# Designing an antibody against NAD(P)H-quinone oxidoreductase subunit I

The target is NAD(P)H-quinone oxidoreductase subunit I, chloroplastic: MTEKVAEKVNIVINQKWCKKCGICAFFCPTNVLELDAKNGVMVKDLSACIKCKLCELRCPDFAIEVIVEGDERENTGS

The starting Fv, with heavy (HC) and light (LC) chains each numbered sequentially: VH: QVQLVQSGGGLVQPGGSLRVSCAASGFTDYINVIDWVRQAPGKGFEWVGRSIYYDGYDTTEYAASVRGRFTISRHTSEDLLYLELNTVKTEDTAVYFCARLSRLEAGSKRSGPAIDIWGQGTMVTVSS VL: DIQMTQSPSSVSASVGDRVIITCRASQGVYRNLAWYQQKPGRAPRLLIYDASTLYSGVPSRFSGRGSGTEFTLTINSLQPEDFATYYCQQLFGTPYTFGGGTKVEIK

Folding the sequences together gives this model.
Amino acid sequence: MTEKVAEKVNIVINQKWCKKCGICAFFCPTNVLELDAKNGVMVKDLSACIKCKLCELRCPDFAIEVIVEGDERENTGS
Amino acid sequence: QVQLVQSGGGLVQPGGSLRVSCAASGFTDYINVIDWVRQAPGKGFEWVGRSIYYDGYDTTEYAASVRGRFTISRHTSEDLLYLELNTVKTEDTAVYFCARLSRLEAGSKRSGPAIDIWGQGTMVTVSS
Amino acid sequence: DIQMTQSPSSVSASVGDRVIITCRASQGVYRNLAWYQQKPGRAPRLLIYDASTLYSGVPSRFSGRGSGTEFTLTINSLQPEDFATYYCQQLFGTPYTFGGGTKVEIK
């Protein structure tokens, strides 16, 4: 039996589009993201991500994406 | 040191309009998040909306109960915020607070957000 | 919207008593919960954030516990200045909803 451990998650930040506003980090409920004054938005603790995608929804510049591997396999008929 | 000083408010007839002001001073954070929260007489609190200010840009959100009727805006700079109540109803009667949302320290880590600074409140009465 | 259910709605207690106030969320809010104190005619003040962290200047007789959907505020050894109404607020998802409040009355 293959263990269904945690769904893998990756957070991709397009630094070209990101205006470094810090909104995503400010509102992340489990402190996955941090705005560093020098480096911009960074993933500081990916293991804390709860896959809520609120950062993606809140970004006014569409610069951040939450990719959850396994969610797509739950689609029926595809 | 952050301070929120409110002004405006008062009596308005149903269908009318009113402005509440919130003068914010002492902000040093990279983004400036102000929530509007109301409390009907003798009742609990209802979140009304939010202004997120960053580098000359202001992003707003609204509760469903006021969306399309209320407008949150900032004047000339991030120091003065407005809540404009339009097409008011008697159920809009409340004390309106502006409130700073902040991420506070929890040991060596930042916590989730909380309201740490409240304005003094402004009474809005909607009555025929 | 996330509903916050607070109990009891009121409590009468004596100075020195232990008071426990409960707040329940309709869905998990992790530790994103704050407690506020409001005295009549005043703006609220923050007591507890992140479910259990005491805000600066708040007496240590206040404590918070919980995560997910169940949270408590405890006042150990109630003092005369603790006569007030207490509210929880979830800060996980917009709108950031509040509990209905608990009025603490001194006997």

All structures and outcomes here are computed, and none has been confirmed by experiment.

## HC CDR-H1 and CDR-H2

HC I31 rests against target I23 and F26. Does I31L damage the interface?

No, it likely benefits binding, and the variant becomes the current lead. Leucine touches the same residues. Elsewhere, HC E61 gains a salt bridge to target R58, while HC Y30 and LC N32 lose some packing. A small shift in pose may explain the gain.

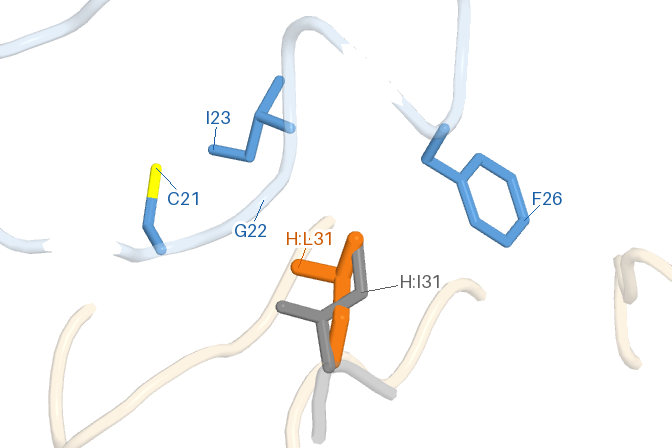
HC I31L near target I23 and F26, with the old side chain gray, the new one orange and target residues blue. Here and below, any dashes link polar atoms that lie close in one sampled model; the discussion ignores those that don't recur across predictions.

HC Y54 lies against target C21, I23 and P60. If the budget covers only variants that improve binding, does Y54V qualify?

It doesn't; predicted binding drops sharply. The model finds no reliable pose, perhaps because valine is too short to cover the patch an aromatic ring spans.

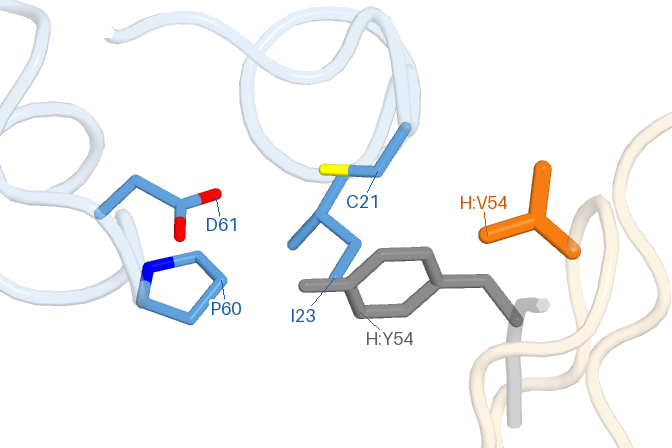
HC Y54V beside target C21, I23 and P60.

HC Y30 touches target C21 and hydrogen-bonds to the K20 backbone, HC L31 meets target I23 and F26, and HC Y53 has no stable contact. Would HC Y30S, L31I and Y53S together hurt binding?

Yes, they are predicted to hurt badly, leaving no trustworthy pose. Shrinking two tyrosines could remove both target contact and support for the loops, but this step cannot separate the mutations.

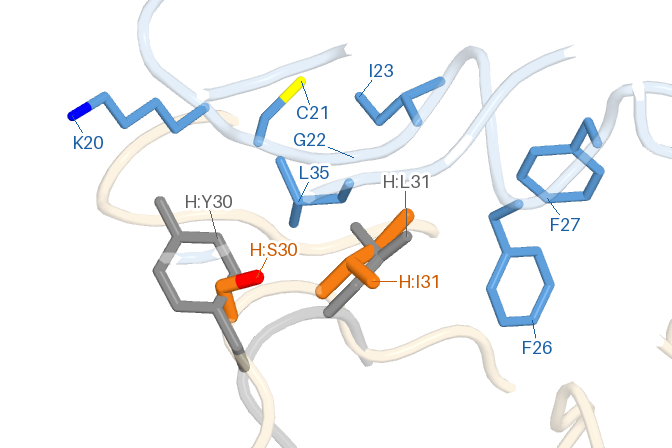
HC L31I and Y30S near target K20, C21, I23 and F26.

## CDR-L3, CDR-H3 and neighboring loops

HC Y57 makes no lasting contact, LC T94 grazes target R58, and LC Y96 grazes target F27. Should HC Y57G with LC T94D and Y96F be a priority to make?

Yes, predicted binding rises, and all three mutations enter the current lead. LC D94 forms a salt bridge with target R58, while HC G57 and LC F96 have no steady contact. Charge pairing is a plausible cause, though it is not tested alone.

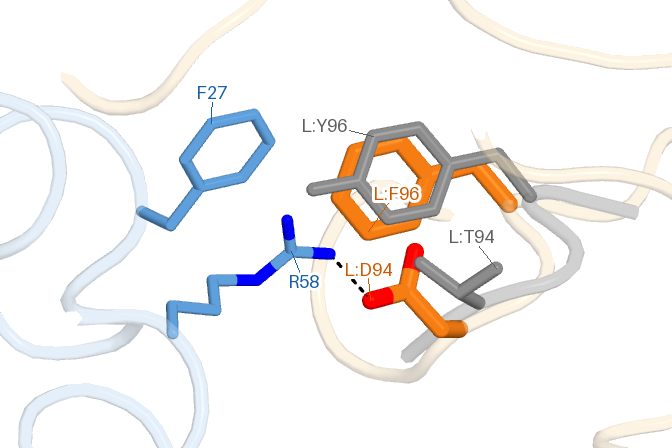
LC T94D and Y96F with target F27 and R58.

HC L101, in CDR-H3, sits against target F26. Claim: the L101M variant binds better than the current lead. Agree or disagree?

Disagree; it is predicted to be about equal, so leucine stays. Methionine also meets target F26, suggesting that either hydrophobic side chain can serve.

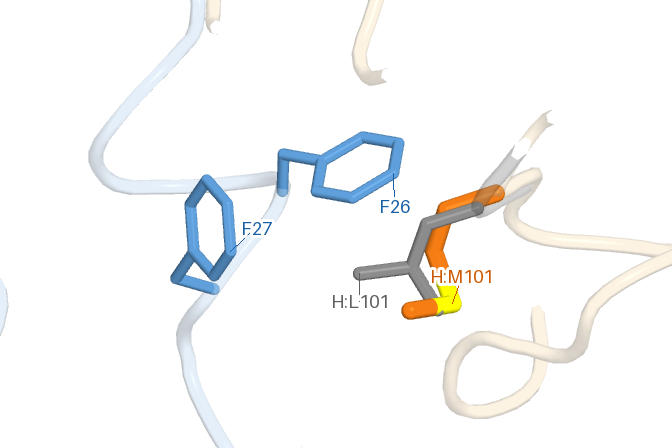
HC L101M beside target F26 and F27.

HC L31 contacts target G22, I23 and F26, HC R110 brushes target N31, and LC D94 pairs with target R58. Say we introduce HC L31F and R110N with LC D94E. Gain, loss or no real change?

No real change is predicted, and the current lead stands. HC F31 keeps target I23 and F26, HC N110 has no stable contact, and LC E94 preserves the salt bridge. Either acidic side chain appears able to reach the arginine.

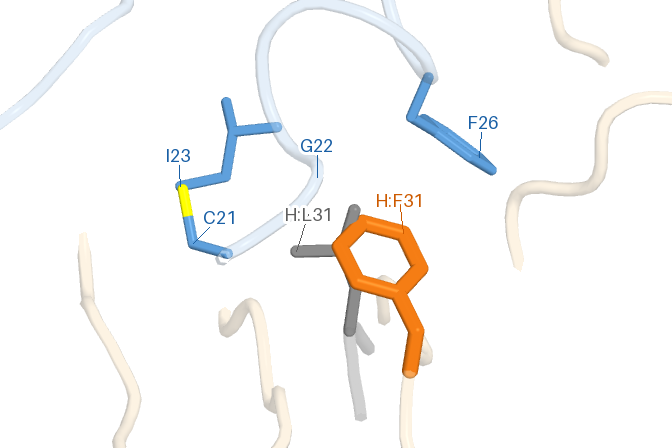
HC L31F near target G22, I23 and F26.

HC A114, in CDR-H3, has no consistent contact with the target. Does A114G damage the interface?

No, it likely helps binding, and it joins the current lead. Glycine makes no steady contact either, so contacts do not explain the gain. Extra backbone freedom might let the loop settle better.

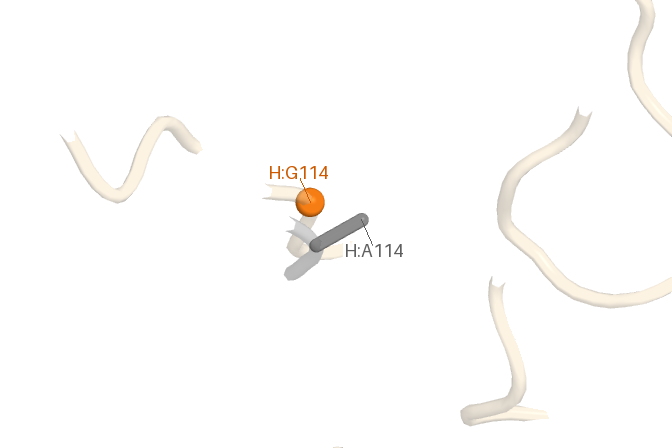
HC A114G, with no target residue close enough to draw.

HC K109 has a backbone hydrogen bond with target K44, and HC P113 has no stable contact. On a budget reserved for improvements, does HC K109G with P113L qualify?

It qualifies; predicted binding goes up, and both mutations are carried forward. HC G109 keeps the bond, which evidently needs no lysine side chain, and HC L113 packs against target F26. HC R103 adds a hydrogen bond to the target's A25 backbone, and LC N32 regains packing with target P29. Better burial of F26 or less repulsion from K44 could contribute, but neither mutation is isolated.

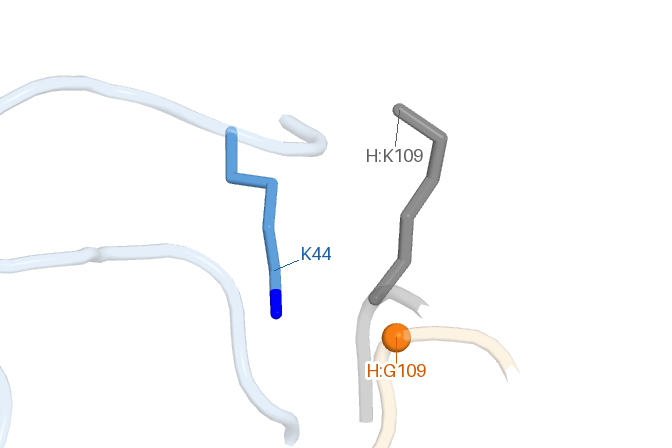
HC K109G beside target K44.

## Around target F26, F27 and I23

HC Y30 touches target C21 and L35. HC R50 rests on target F27, close to the like-charged R58, and LC F96 just reaches F27. Would HC Y30K and R50I with LC F96M hurt binding?

No, there is likely no real effect, and the current lead is retained. HC I50 and LC M96 both pack against target F27, and the charge clash disappears. However, HC K30 has no steady contact, HC E61 loses its salt bridge, and HC R103 loses its bond to target A25. Gains and losses may cancel.

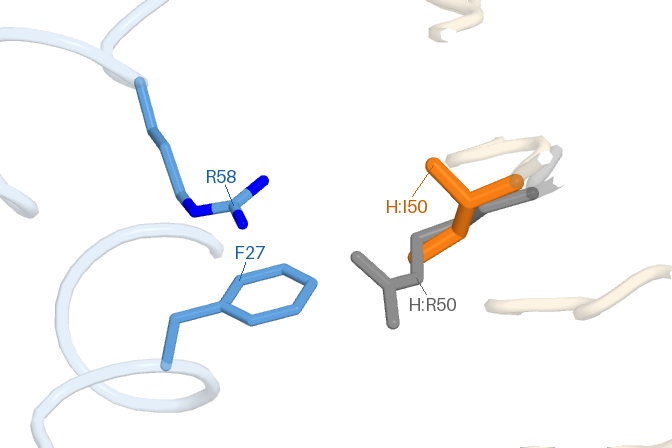
HC R50I with target F27 and R58.

HC Y54 still covers target C21, I23 and P60. Should Y54W be a priority?

There is no particular reason; predicted binding is essentially unchanged, and tyrosine stays. Tryptophan covers the same residues. Taken with the valine result, this suggests that the site wants a broad ring but gains nothing from a larger one.

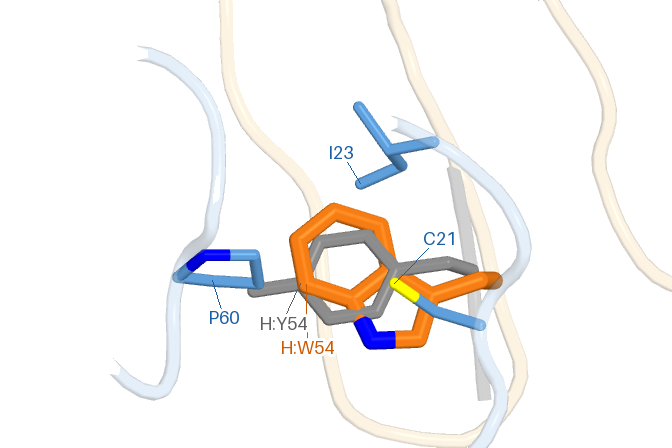
HC Y54W beside target C21, I23 and P60.

HC L31 meets target I23 and F26. HC R103 lies against F26 and hydrogen-bonds to the backbone of target A25, F26 and C28. Claim: HC L31F with R103Y outdoes the current lead. Agree or disagree?

Disagree; it is predicted to bind worse and is set aside. HC F31 keeps its partners. HC Y103 still touches target F26 and bonds to target N31, but the backbone bonds vanish, and HC Y30 loses target L35. Since L31F appeared in an earlier neutral variant, the likelier cause is losing arginine, whose guanidinium group can serve several carbonyls at once.

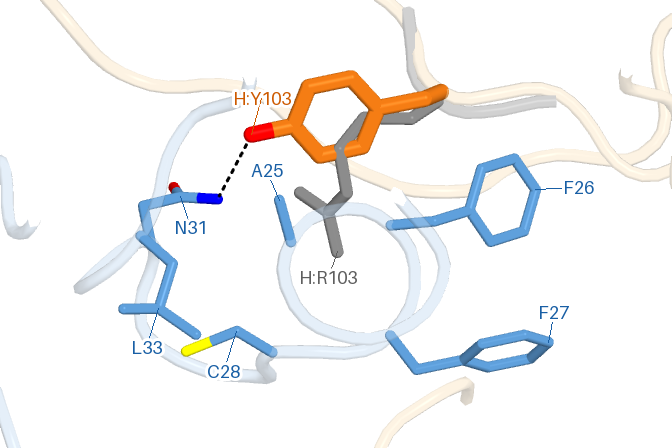
HC R103Y near target A25, F26, C28 and N31.

HC L31 packs against target I23 and F26, while LC F96 skims target F27. Say we restore the starting residues with HC L31I and LC F96Y. Gain, loss or no real change?

No real change is expected, so neither is adopted. Both positions keep their contacts, while HC Y30 picks up target G22 and LC N32 loses packing with target P29. A hydroxyl at LC 96 seems to matter little, probably because the ring is at the interface's edge.

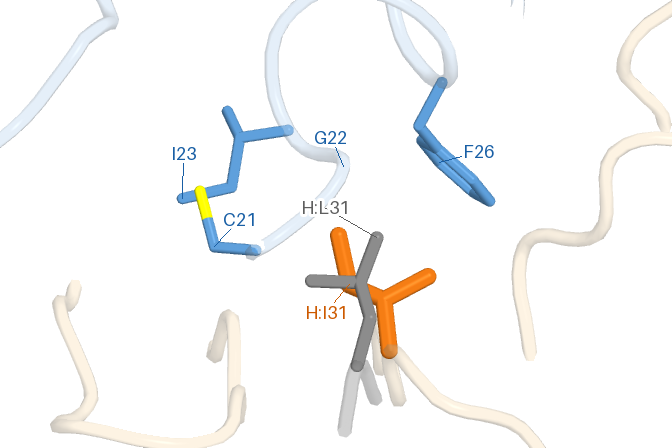
HC L31I, from the paired mutations, near target I23 and F26.

Now take HC L31, with its contacts to target I23 and F26, by itself. Does L31I damage the interface?

No, binding likely holds, and the current lead keeps leucine. Isoleucine meets the same residues. Leucine's advantage in the first step therefore seems to depend on the surrounding design, and the tyrosine mutations become the stronger suspects in the third step.

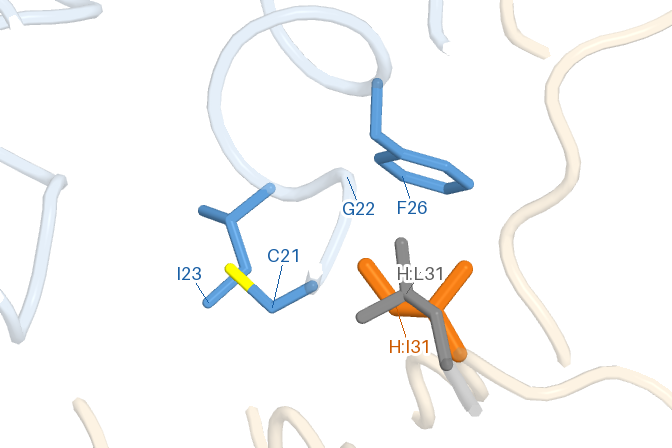
HC L31I alone near target I23 and F26.

## The LC side, around target P29 and I50

In CDR-L1, LC Y30 lies against target T30 and I50, and LC N32 touches target P29 and hydrogen-bonds to its backbone. If only improvements get funded, does LC Y30E with N32R qualify?

It doesn't; predicted binding falls steeply, and no credible pose emerges. Charged side chains probably suit this largely nonpolar patch poorly, and arginine may be too long for asparagine's place. Either mutation, or both, could be responsible.

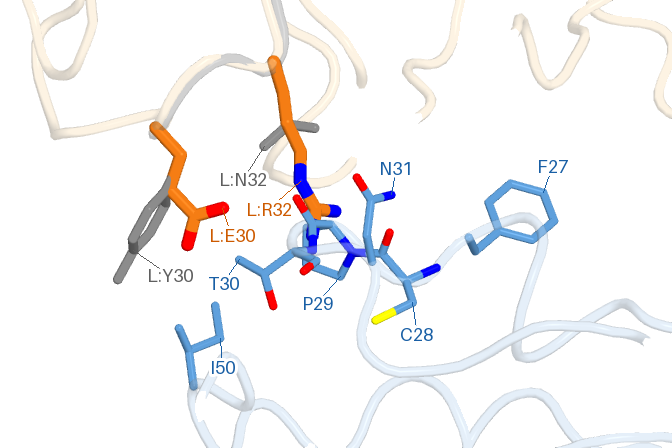
LC N32R and Y30E laid onto the earlier design's pose, near target P29, T30 and I50.

HC L31 contacts target I23 and F26, LC F92 covers target P29 and I50, and LC D94 pairs with target R58. Would HC L31Q with LC F92L and D94K hurt binding?

Yes, a large loss is predicted, so the current lead stands. HC Q31 touches target G22 and F26 but loses I23, LC L92 loses target I50, and LC K94 makes no stable contact. HC Y30 gains a bond to the target's K20 backbone, while HC R103 loses its bond to A25. Charge reversal near R58 and thinner hydrophobic packing may both contribute.

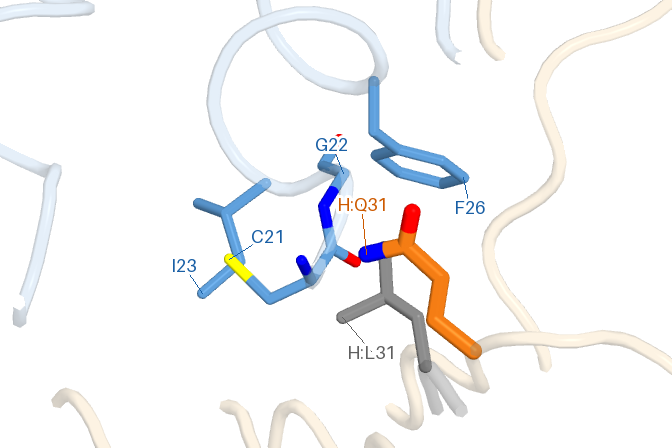
HC L31Q near target G22, I23 and F26.

## What the target wants

The best design carries HC I31L, Y57G, K109G, P113L and A114G with LC T94D and Y96F. It has a confidently modelled interface and is predicted to bind far better than the start.

Its sequence is: VH: QVQLVQSGGGLVQPGGSLRVSCAASGFTDYLNVIDWVRQAPGKGFEWVGRSIYYDGGDTTEYAASVRGRFTISRHTSEDLLYLELNTVKTEDTAVYFCARLSRLEAGSGRSGLGIDIWGQGTMVTVSS VL: DIQMTQSPSSVSASVGDRVIITCRASQGVYRNLAWYQQKPGRAPRLLIYDASTLYSGVPSRFSGRGSGTEFTLTINSLQPEDFATYYCQQLFGDPFTFGGGTKVEIK

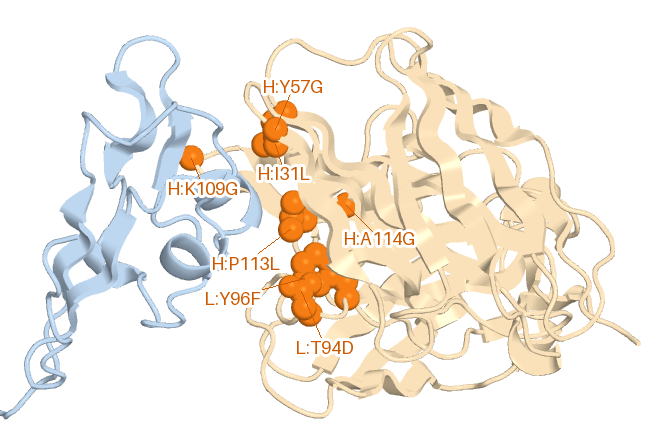
The whole final complex, with the target pale blue, the binder pale orange and side chains that differ from the start as orange spheres.

The predictions favor hydrophobic cover for target I23, F26 and F27, supplied by HC L31, V33, I52, L101 and L113. Isoleucine serves at HC 31 in the final design, and methionine appears acceptable at HC 101. They also favor tyrosine or tryptophan at HC 54 and glycine at HC 114.

Evidence from combined mutations supports aromatic rings at LC 30 and 92 against target I50 and its neighbors. It also supports arginine at HC 103 and asparagine at LC 32 for bonding to the target's backbone, and an acidic residue at LC 94, joining HC E61 at target R58.

The predictions argue against valine at HC 54 and, less specifically, against combinations that shrink HC Y30 and Y53, put charges at LC 30 and 32, replace HC R103, or weaken hydrophobic packing while turning a positive charge toward target R58.